Researcher: This site on a bacterial MerR-type helix-turn-helix protein mixes exposed tyrosines and aliphatic side chains with lysine and arginine. How does a nanobody cover such a surface while accommodating its charges?

The target sequence is MHESNSKLYYSIKEVSELTKLKPYVLRYWESEFPSLKPSKNRAGNRTYKQNDISVIFNIKKLLYDKKFTIKGAIEELKNASHEHSRVREVEERDKSVLHEVRNELNNILNELNRH

The starting nanobody is QVQLQESGGGLVQAGSSLRLACAATGSTSDLKVMGWYRQAPGKQRGMVAIILKNGIIDYADSVKGRFTISRDNAKNTVYLQMNSLKPEDTATYYCHANKNVLPPEYFPGDNYWGQGTQVTVSS

This is the structural model for those sequences.
């Protein structure tokens, strides 16, 4: 887990220092990992946001700590993205159900009070 | 296995040029990285230039604008053109090849090194 700071944009050199990865490794991962797409400024220099840095640390964990191949790490990141989407979709459905249940209880209370 | 054979080192005067070559033989089809590292006496071995199979190139700051790395994929050979040489460039230059892009310490069995060639730049 990297330490957060208030900076909005990071250069490739700053990211290299934060992640302990050489700039050519960062550029290579960009070419290999669909989930790593930092913006480029008008001069063509990469600008990284916090989300980009988080993705880089996730890739590093998969390759270094969990010993995934690059292909395996790409697939693992895709599977993790799908699981997060499924969890969020379930949470939104649960909130909708709770709202509907609350409305139905209020309707029942209104009916009871008329009598 | 991969074997690396360097050539082109020597003794030159400051301001001169040298061209290093490194031929790779053996199981070379999956080499993703080739490049050059150097080590001066009393210093740690450091990256000079690398070139990836997909065309990504990187240089150490100290050699940018003076050194040019190139790769001949048909010959599995990497070249380092060293211009405007300085006494600080004096070192043993090692050819490096890797089947992975990660630094050498993470996949030691996929790293290959040449025996080194001496470059000496006199003032």
């Amino acid at each position: 887990m990297h330490e957060s700071n208030s900076k909005l944009y990071y250069s490739i050199k700053e990211v290299s220092e934060l992640t302990k990865l050489k700039p050519y490794v960062l550029r290579y991962w960009e070419s290999e990992f669909p989930s790593l797409k930092p913006s480029k400024n008008r001069a063509g220099n990469r600008t990284y946001k916090q989300n980009d840095i988080s993705v880089i640390f996730n890739i590093k964990k998969l390759l270094y700590d969990k010993k995934f191949t690059i292909k395996g790490a790409i697939e693992e990141l895709k599977n993790a993205s799908h699981e997060h989407s499924r969890v969020r979709e379930v949470e939104e459905r649960d909130k909708s159900v709770l709202h509907e249940v609350r409305n139905e209880l209020n309707n029942i209370l209104n009916e009871l009070n008329r009598h | 296995q991969v074997q690396l054979q360097e050539s082109g080192g020597g003794l030159v005067q400051a301001g001169s040029s040298l061209r290093l070559a490194c031929a790779a033989t053996g199981s070379t089809s999956d080499l993703k990285v080739m490049g050059w590292y150097r080590q001066a006496p009393g210093k740690q071995r450091g990256m000079v230039a690398i070139i990836l199979k997909n065309g990504i190139i990187d240089y150490a700051d100290s050699v940018k604008g003076r050194f040019t790395i190139s790769r001949d994929n048909a010959k599995n050979t990497v070249y380092l053109q060293m211009n405007s040489l300085k006494p600080e460039d004096t070192a043993t230059y090692y050819c490096h090849a890797n089947k992975n892009v990660l630094p050498p310490e993470y996949f030691p069995g996929d790293n290959y090194w040449g025996q080194g060639t001496q470059v000496t730049v006199s003032s």

Modeller: All structures and binding outcomes here are computed, not measured. Numbering runs sequentially along each chain, without an antibody scheme.

Researcher: In the nanobody's CDR2, N54 hydrogen-bonds to target S31. Does N54T sacrifice binding strength?

Modeller: Yes, predicted strength falls, so the parent sequence stays. No reliable pose emerges. Threonine may be too short to reach S31, but that is conjecture.

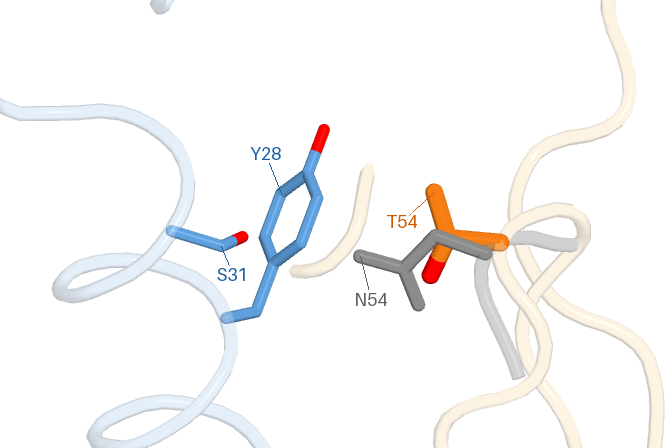
N54T beside target Y28 and S31, with the old side chain gray, the new one orange and target residues blue. Dashes in these pictures mark polar contacts in a single prediction; the text counts only contacts that most of the models share.

Researcher: Binder L52 rests on target Y28, while P103 in CDR3 grazes target V25 and Y64. Does L52V+P103D bind more tightly than the parent sequence?

Modeller: Yes, more tightly in the prediction, and both substitutions carry forward. V52 still meets Y28, and D103 forms a salt bridge with target K22. The pose shifts: binder N54 reaches Y28, D58 hydrogen-bonds to the backbone of target Y24, and D61 pairs with target K13. Charge pairing plausibly helps, though neither substitution is isolated.

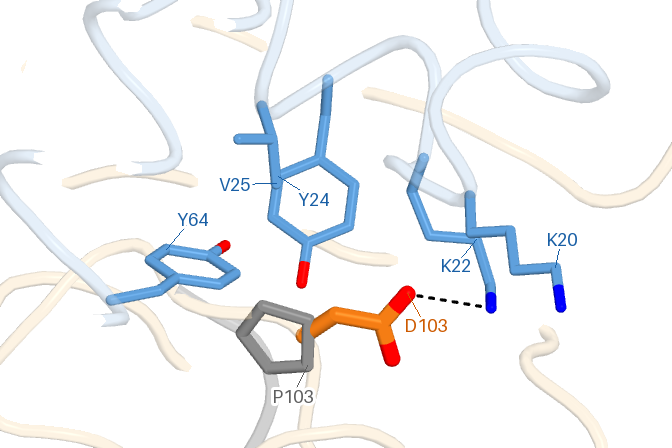
P103D with target K20, K22, Y24, V25 and Y64.

Researcher: Binder I57 hydrogen-bonds through its backbone to target R27. Does I57W improve binding?

Modeller: No, predicted binding stays about the same, and I57 remains. Tryptophan keeps that bond, as expected of a main-chain interaction, although the D58 hydrogen bond and D61 salt bridge disappear.

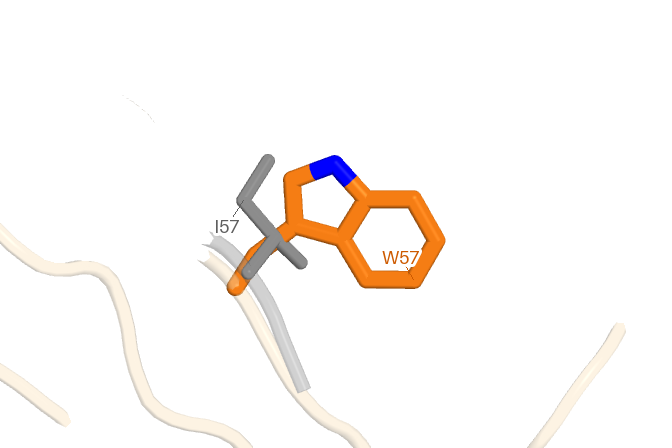
I57W, with no target residue near enough to draw.

Researcher: Binder I50 in CDR2 lies against target Y24, and F107 in CDR3 against target Y64. What happens with I50W+F107T?

Modeller: Predicted binding gets much weaker, and the pair is dropped. There is no trustworthy pose to inspect. Tryptophan might crowd Y24, or threonine might cover Y64 poorly.

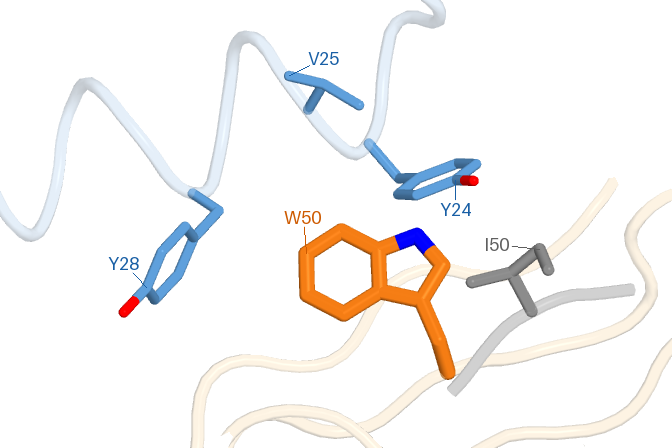
I50W with target Y24, V25 and Y28.

Researcher: From those same contacts with Y24 and Y64, what's the verdict on I50V+F107R?

Modeller: Favourable: modelled binding improves, making this the parent sequence. V50 stays against Y24, R107 only brushes Y64, and the binder's framework residue M47 gains contact with target K22. A smaller residue at 50 may let the surfaces settle together, but the credit belongs to the pair.

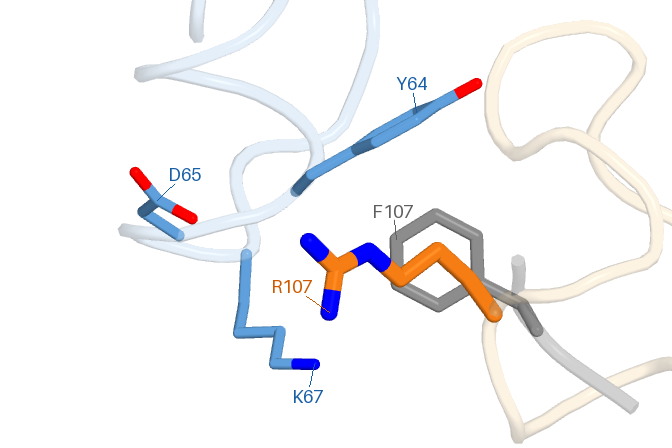
F107R with target Y64, D65 and K67.

Researcher: Binder L102 in CDR3 now sits against target L63. Does L102R sacrifice binding strength?

Modeller: No, predicted strength improves, and we keep it. R102 lies against target Y64 and hydrogen-bonds through its own backbone to target Y24, while binder D103 leaves Y64. Arginine's long chain can cover a ring while its tip stays in polar surroundings, which may suit this spot.

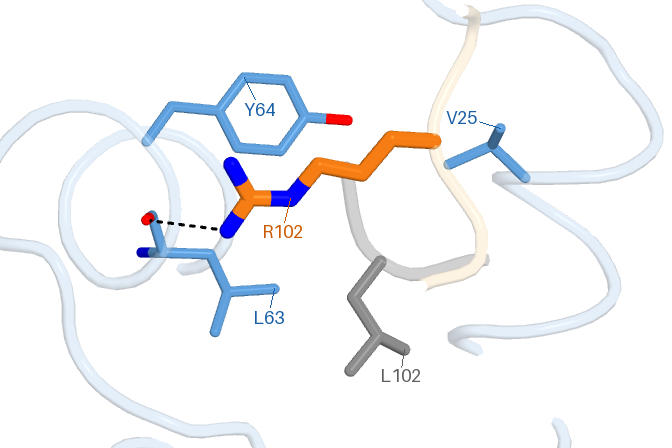
L102R with target V25, L63 and Y64, the old binder overlaid on the new pose.

Researcher: Binder V33 in CDR1 hardly reaches target Y24. Does the V33K design bind more tightly than the parent sequence?

Modeller: Yes, it is predicted to, and it becomes the parent sequence. K33 makes fuller contact with Y24, while binder Y106 trades target Y64 for K20. Lysine's longer hydrocarbon stem probably supplies the reach that valine lacks.

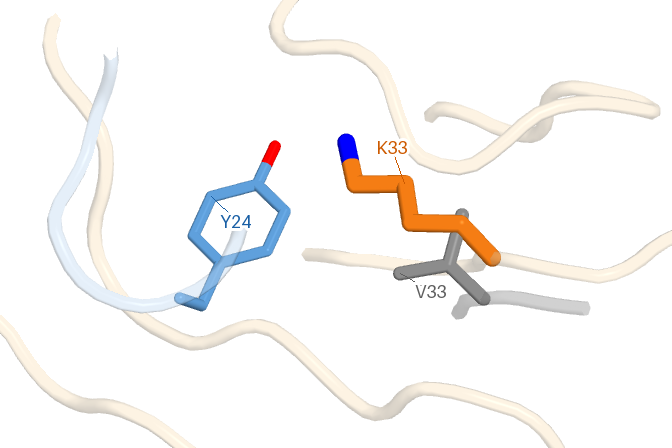
V33K beside target Y24.

Researcher: Binder N54 rests on target Y28, and Y106 in CDR3 spans target K20, L21 and K22. Does N54V+Y106E improve binding?

Modeller: No, it is predicted to bind worse, so neither is kept. V54 has no lasting target contact. E106 touches L21 and hydrogen-bonds to target Y64 and the K22 backbone. Binder D58 pairs with target R27, and R107 bonds to the target L63 backbone, but R102 loses its bond to Y24. The new polar contacts apparently fail to repay what is lost.

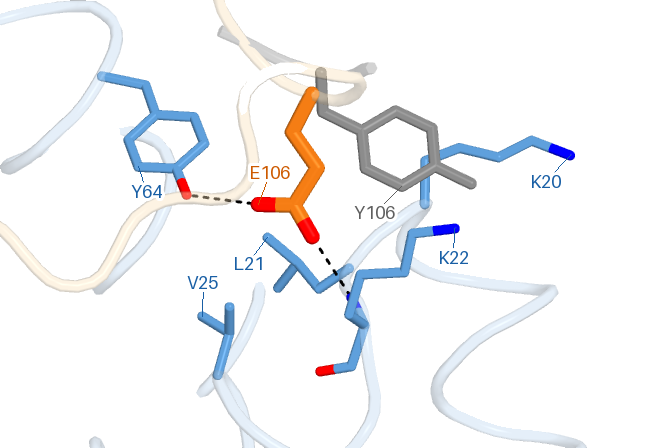
Y106E with target K20, L21, K22, V25 and Y64.

Researcher: Binder V50 contacts target Y24. R102 lies on target Y64 and hydrogen-bonds to Y24 and the L63 backbone. What happens with V50I+R102L?

Modeller: Computed binding gets far weaker, and the parent sequence stands. I50 still contacts Y24, L102 nestles against target W29 and Y64, and binder Y106 regains Y64. However, the hydrogen bonds from 102 are gone. That fits arginine's earlier benefit, although I50 may contribute to the loss.

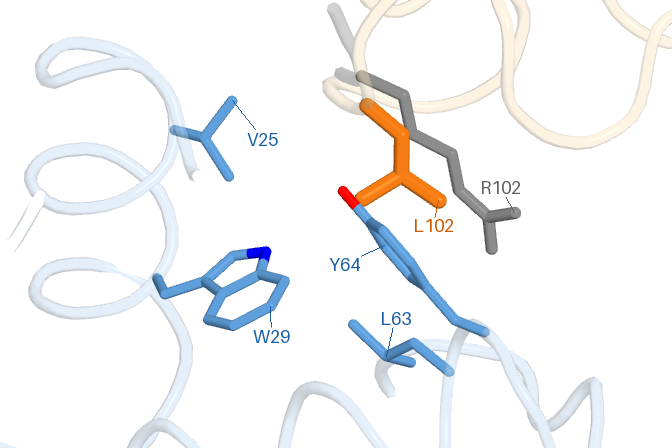
R102L with target V25, W29, L63 and Y64.

Researcher: Binder K32 in CDR1 skims target Y28, and R107 sits near the like charge of target K67. What's the verdict on K32D+R107Y?

Modeller: Neutral: predicted binding is roughly unchanged, so the pair isn't adopted. D32 makes no persistent contact, while Y107 settles on target Y64. Removing the likely repulsion brings no net gain, so either both positions matter little or their effects cancel.

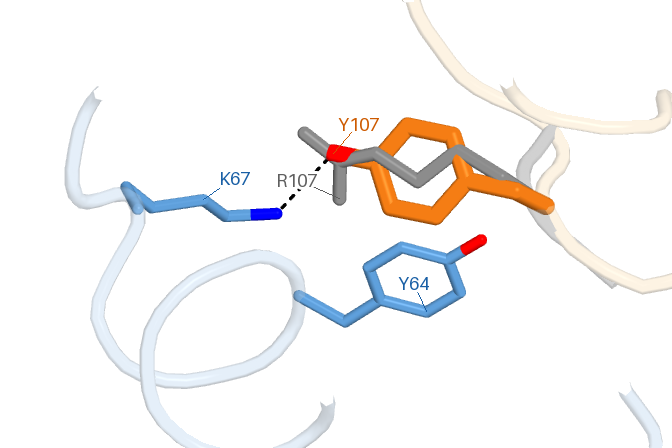
R107Y with target Y64 and K67.

Researcher: Binder V101 in CDR3 touches both target Y24 and Y28. Does V101A sacrifice binding strength?

Modeller: Yes, a great deal in the prediction, so valine stays. A101 retains Y28 but loses Y24, and new contacts from binder V52 to Y24 and Y106 to Y64 don't compensate. Valine's branches probably fill space between the rings that a lone methyl leaves empty.

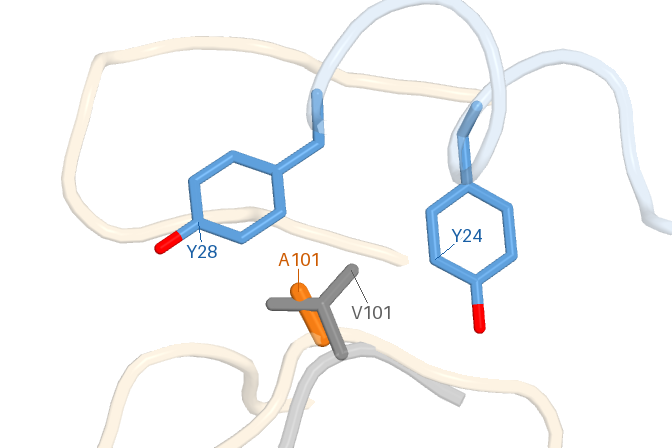
V101A with target Y24 and Y28.

Researcher: With binder N54 on target Y28 and V101 on Y24 and Y28, does N54M+V101I bind more tightly than the parent sequence?

Modeller: No, far less tightly by prediction, and it is discarded. M54 merely grazes target S31. I101 keeps both tyrosines and adds target V25. Binder V52 reaches Y24, and Y106 swaps K20 for Y64. Isoleucine could overfill the space, but losing N54 could also account for the drop.

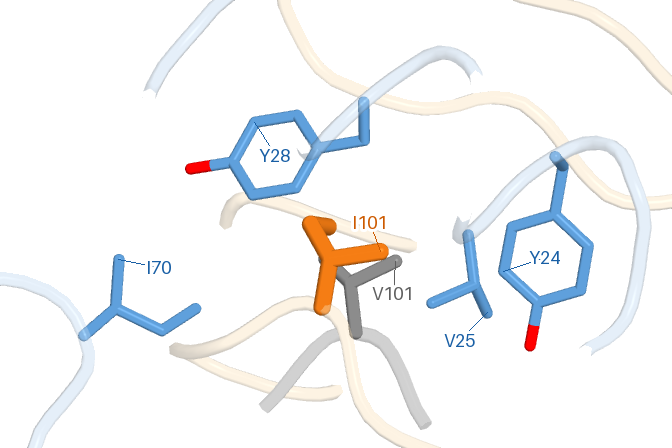
V101I with target Y24, V25, Y28 and I70.

Researcher: Binder I56 in CDR2 lies across target Y24, R27 and Y28. Does I56V improve binding?

Modeller: No, modelled binding is worse, and I56 is retained. Valine holds Y24 and R27 but no longer reaches Y28, suggesting that isoleucine's extra carbon completes the fit.

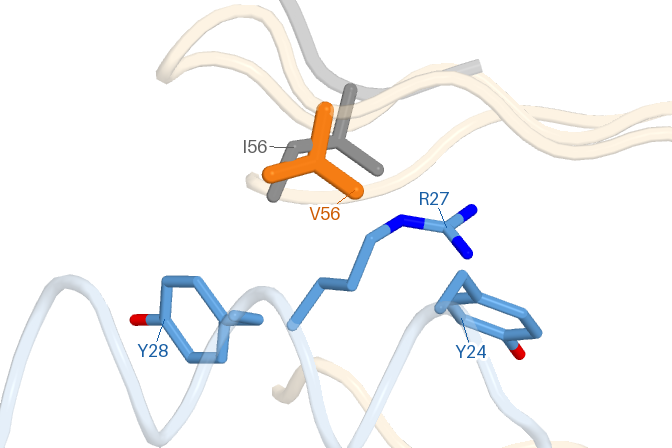
I56V with target Y24, R27 and Y28.

Researcher: Starting again from I56 against Y24, R27 and Y28, what happens with I56T?

Modeller: Predicted binding gets much weaker, so isoleucine stays. Threonine only skims those residues, and binder R102 loses its bond to Y24. Salt bridges appear from binder D58 to target R27 and from R107 to target D65, without rescuing it. Threonine is about valine's size, so its larger penalty suggests this position needs nonpolar character as well as reach.

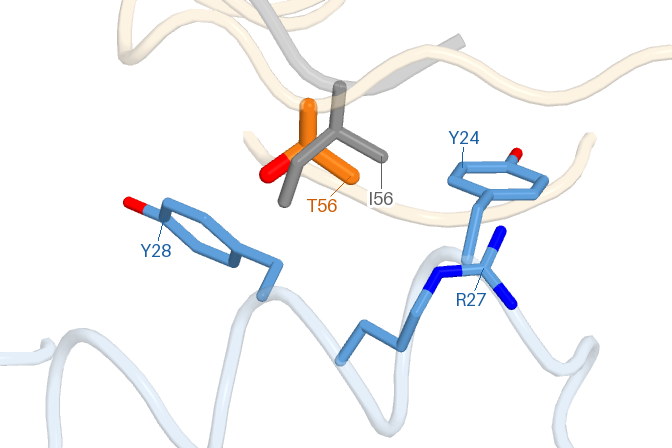
I56T with target Y24, R27 and Y28.

Researcher: Binder N54 sits against target Y28. What's the verdict on N54Y?

Modeller: Unfavourable, with weaker predicted binding, so it isn't kept. Y54 contacts target Y28, S31 and E32, hydrogen-bonding to E32. Binder K53 gains Y28 and a salt bridge to E32, and V52 meets Y24. Yet R102 loses its bond to Y24, so gains here may disturb the fit elsewhere.

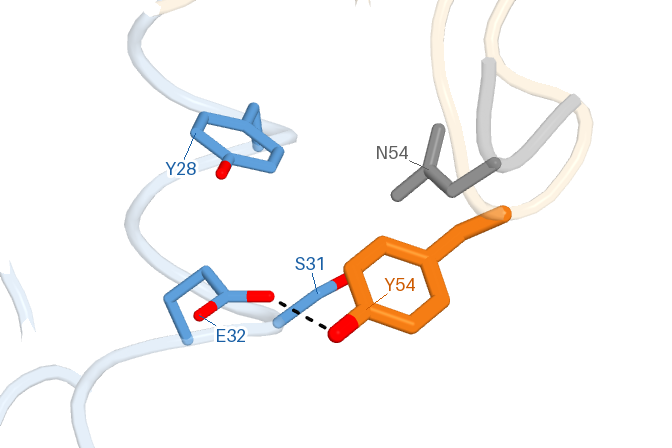
N54Y with target Y28, S31 and E32.

Researcher: Binder V101 touches target Y24 and Y28, while R102 engages Y24, L63 and Y64. Does V101R+R102Y sacrifice binding strength?

Modeller: Yes, predicted strength falls sharply, and the parent sequence stays. No dependable pose is found. A long, charged residue may not fit at 101, and tyrosine may not replace arginine's bonding at 102, but the effects can't be separated.

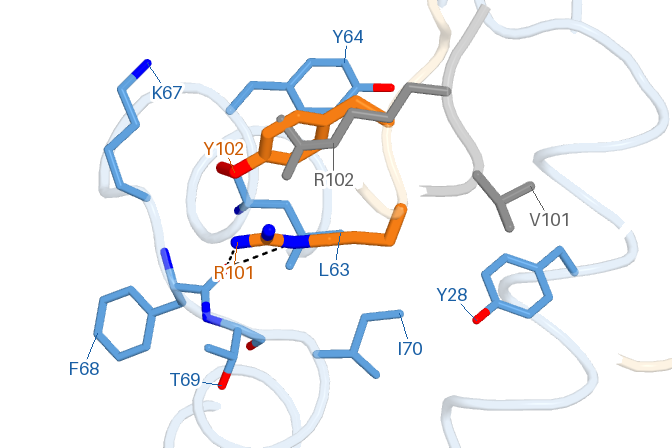
V101R+R102Y with target Y28, L63, Y64, K67, F68, T69 and I70.

Researcher: Returning to binder N54 and its contact with target Y28, does N54I bind more tightly than the parent sequence?

Modeller: No, less tightly in the model, so asparagine remains. I54 still touches Y28, binder D58 pairs with target R27, and V101 adds target V25, but the R102 bond to Y24 again disappears. Asparagine may support a loop shape that its replacements don't, though local contacts alone don't explain the preference.

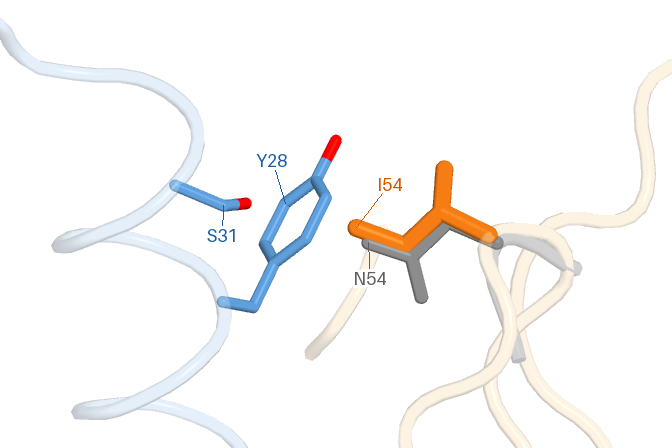
N54I with target Y28 and S31.

Researcher: Which design comes out best overall?

Modeller: The one carrying V33K+I50V+L52V+L102R+P103D+F107R. It has a confidently modelled interface and is predicted to bind far better than the start.

Its sequence is QVQLQESGGGLVQAGSSLRLACAATGSTSDLKKMGWYRQAPGKQRGMVAVIVKNGIIDYADSVKGRFTISRDNAKNTVYLQMNSLKPEDTATYYCHANKNVRDPEYRPGDNYWGQGTQVTVSS

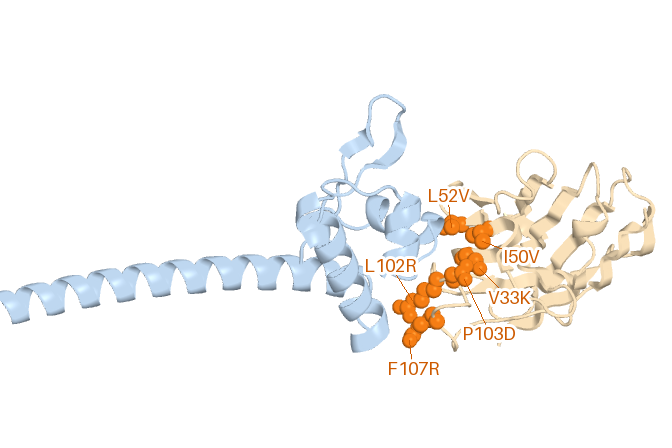
The final complex, with the target pale blue, the binder pale orange and side chains that differ from the start as orange spheres.

Researcher: What does this target want from a binder?

Modeller: The predictions favor close packing around target Y24 and Y28. Binder I56 and V101 touch both rings, with K33, M47, V50 and D58 on Y24, and V52 and N54 on Y28. Position 56 prefers isoleucine's nonpolar reach, 101 a valine, 33 a long side chain, and 54 asparagine.

Around that core, they favor arginine at binder 102, lying on target Y64 and hydrogen-bonding to Y24 and the L63 backbone. Binder D103 and E105 offer negative charge near target K22, with E105 forming the final salt bridge, while Y106 covers K20 through K22. Position 57 contributes through its backbone, and 107 appears more tolerant.

The predictions argue against shrinking 56 or 101, making 56 polar, or replacing N54. Larger residues at 50 and 101 are suspect too, though seen only in paired substitutions. Extra salt bridges and hydrogen bonds don't make up for a disturbed fit around Y24 and Y28 in these models.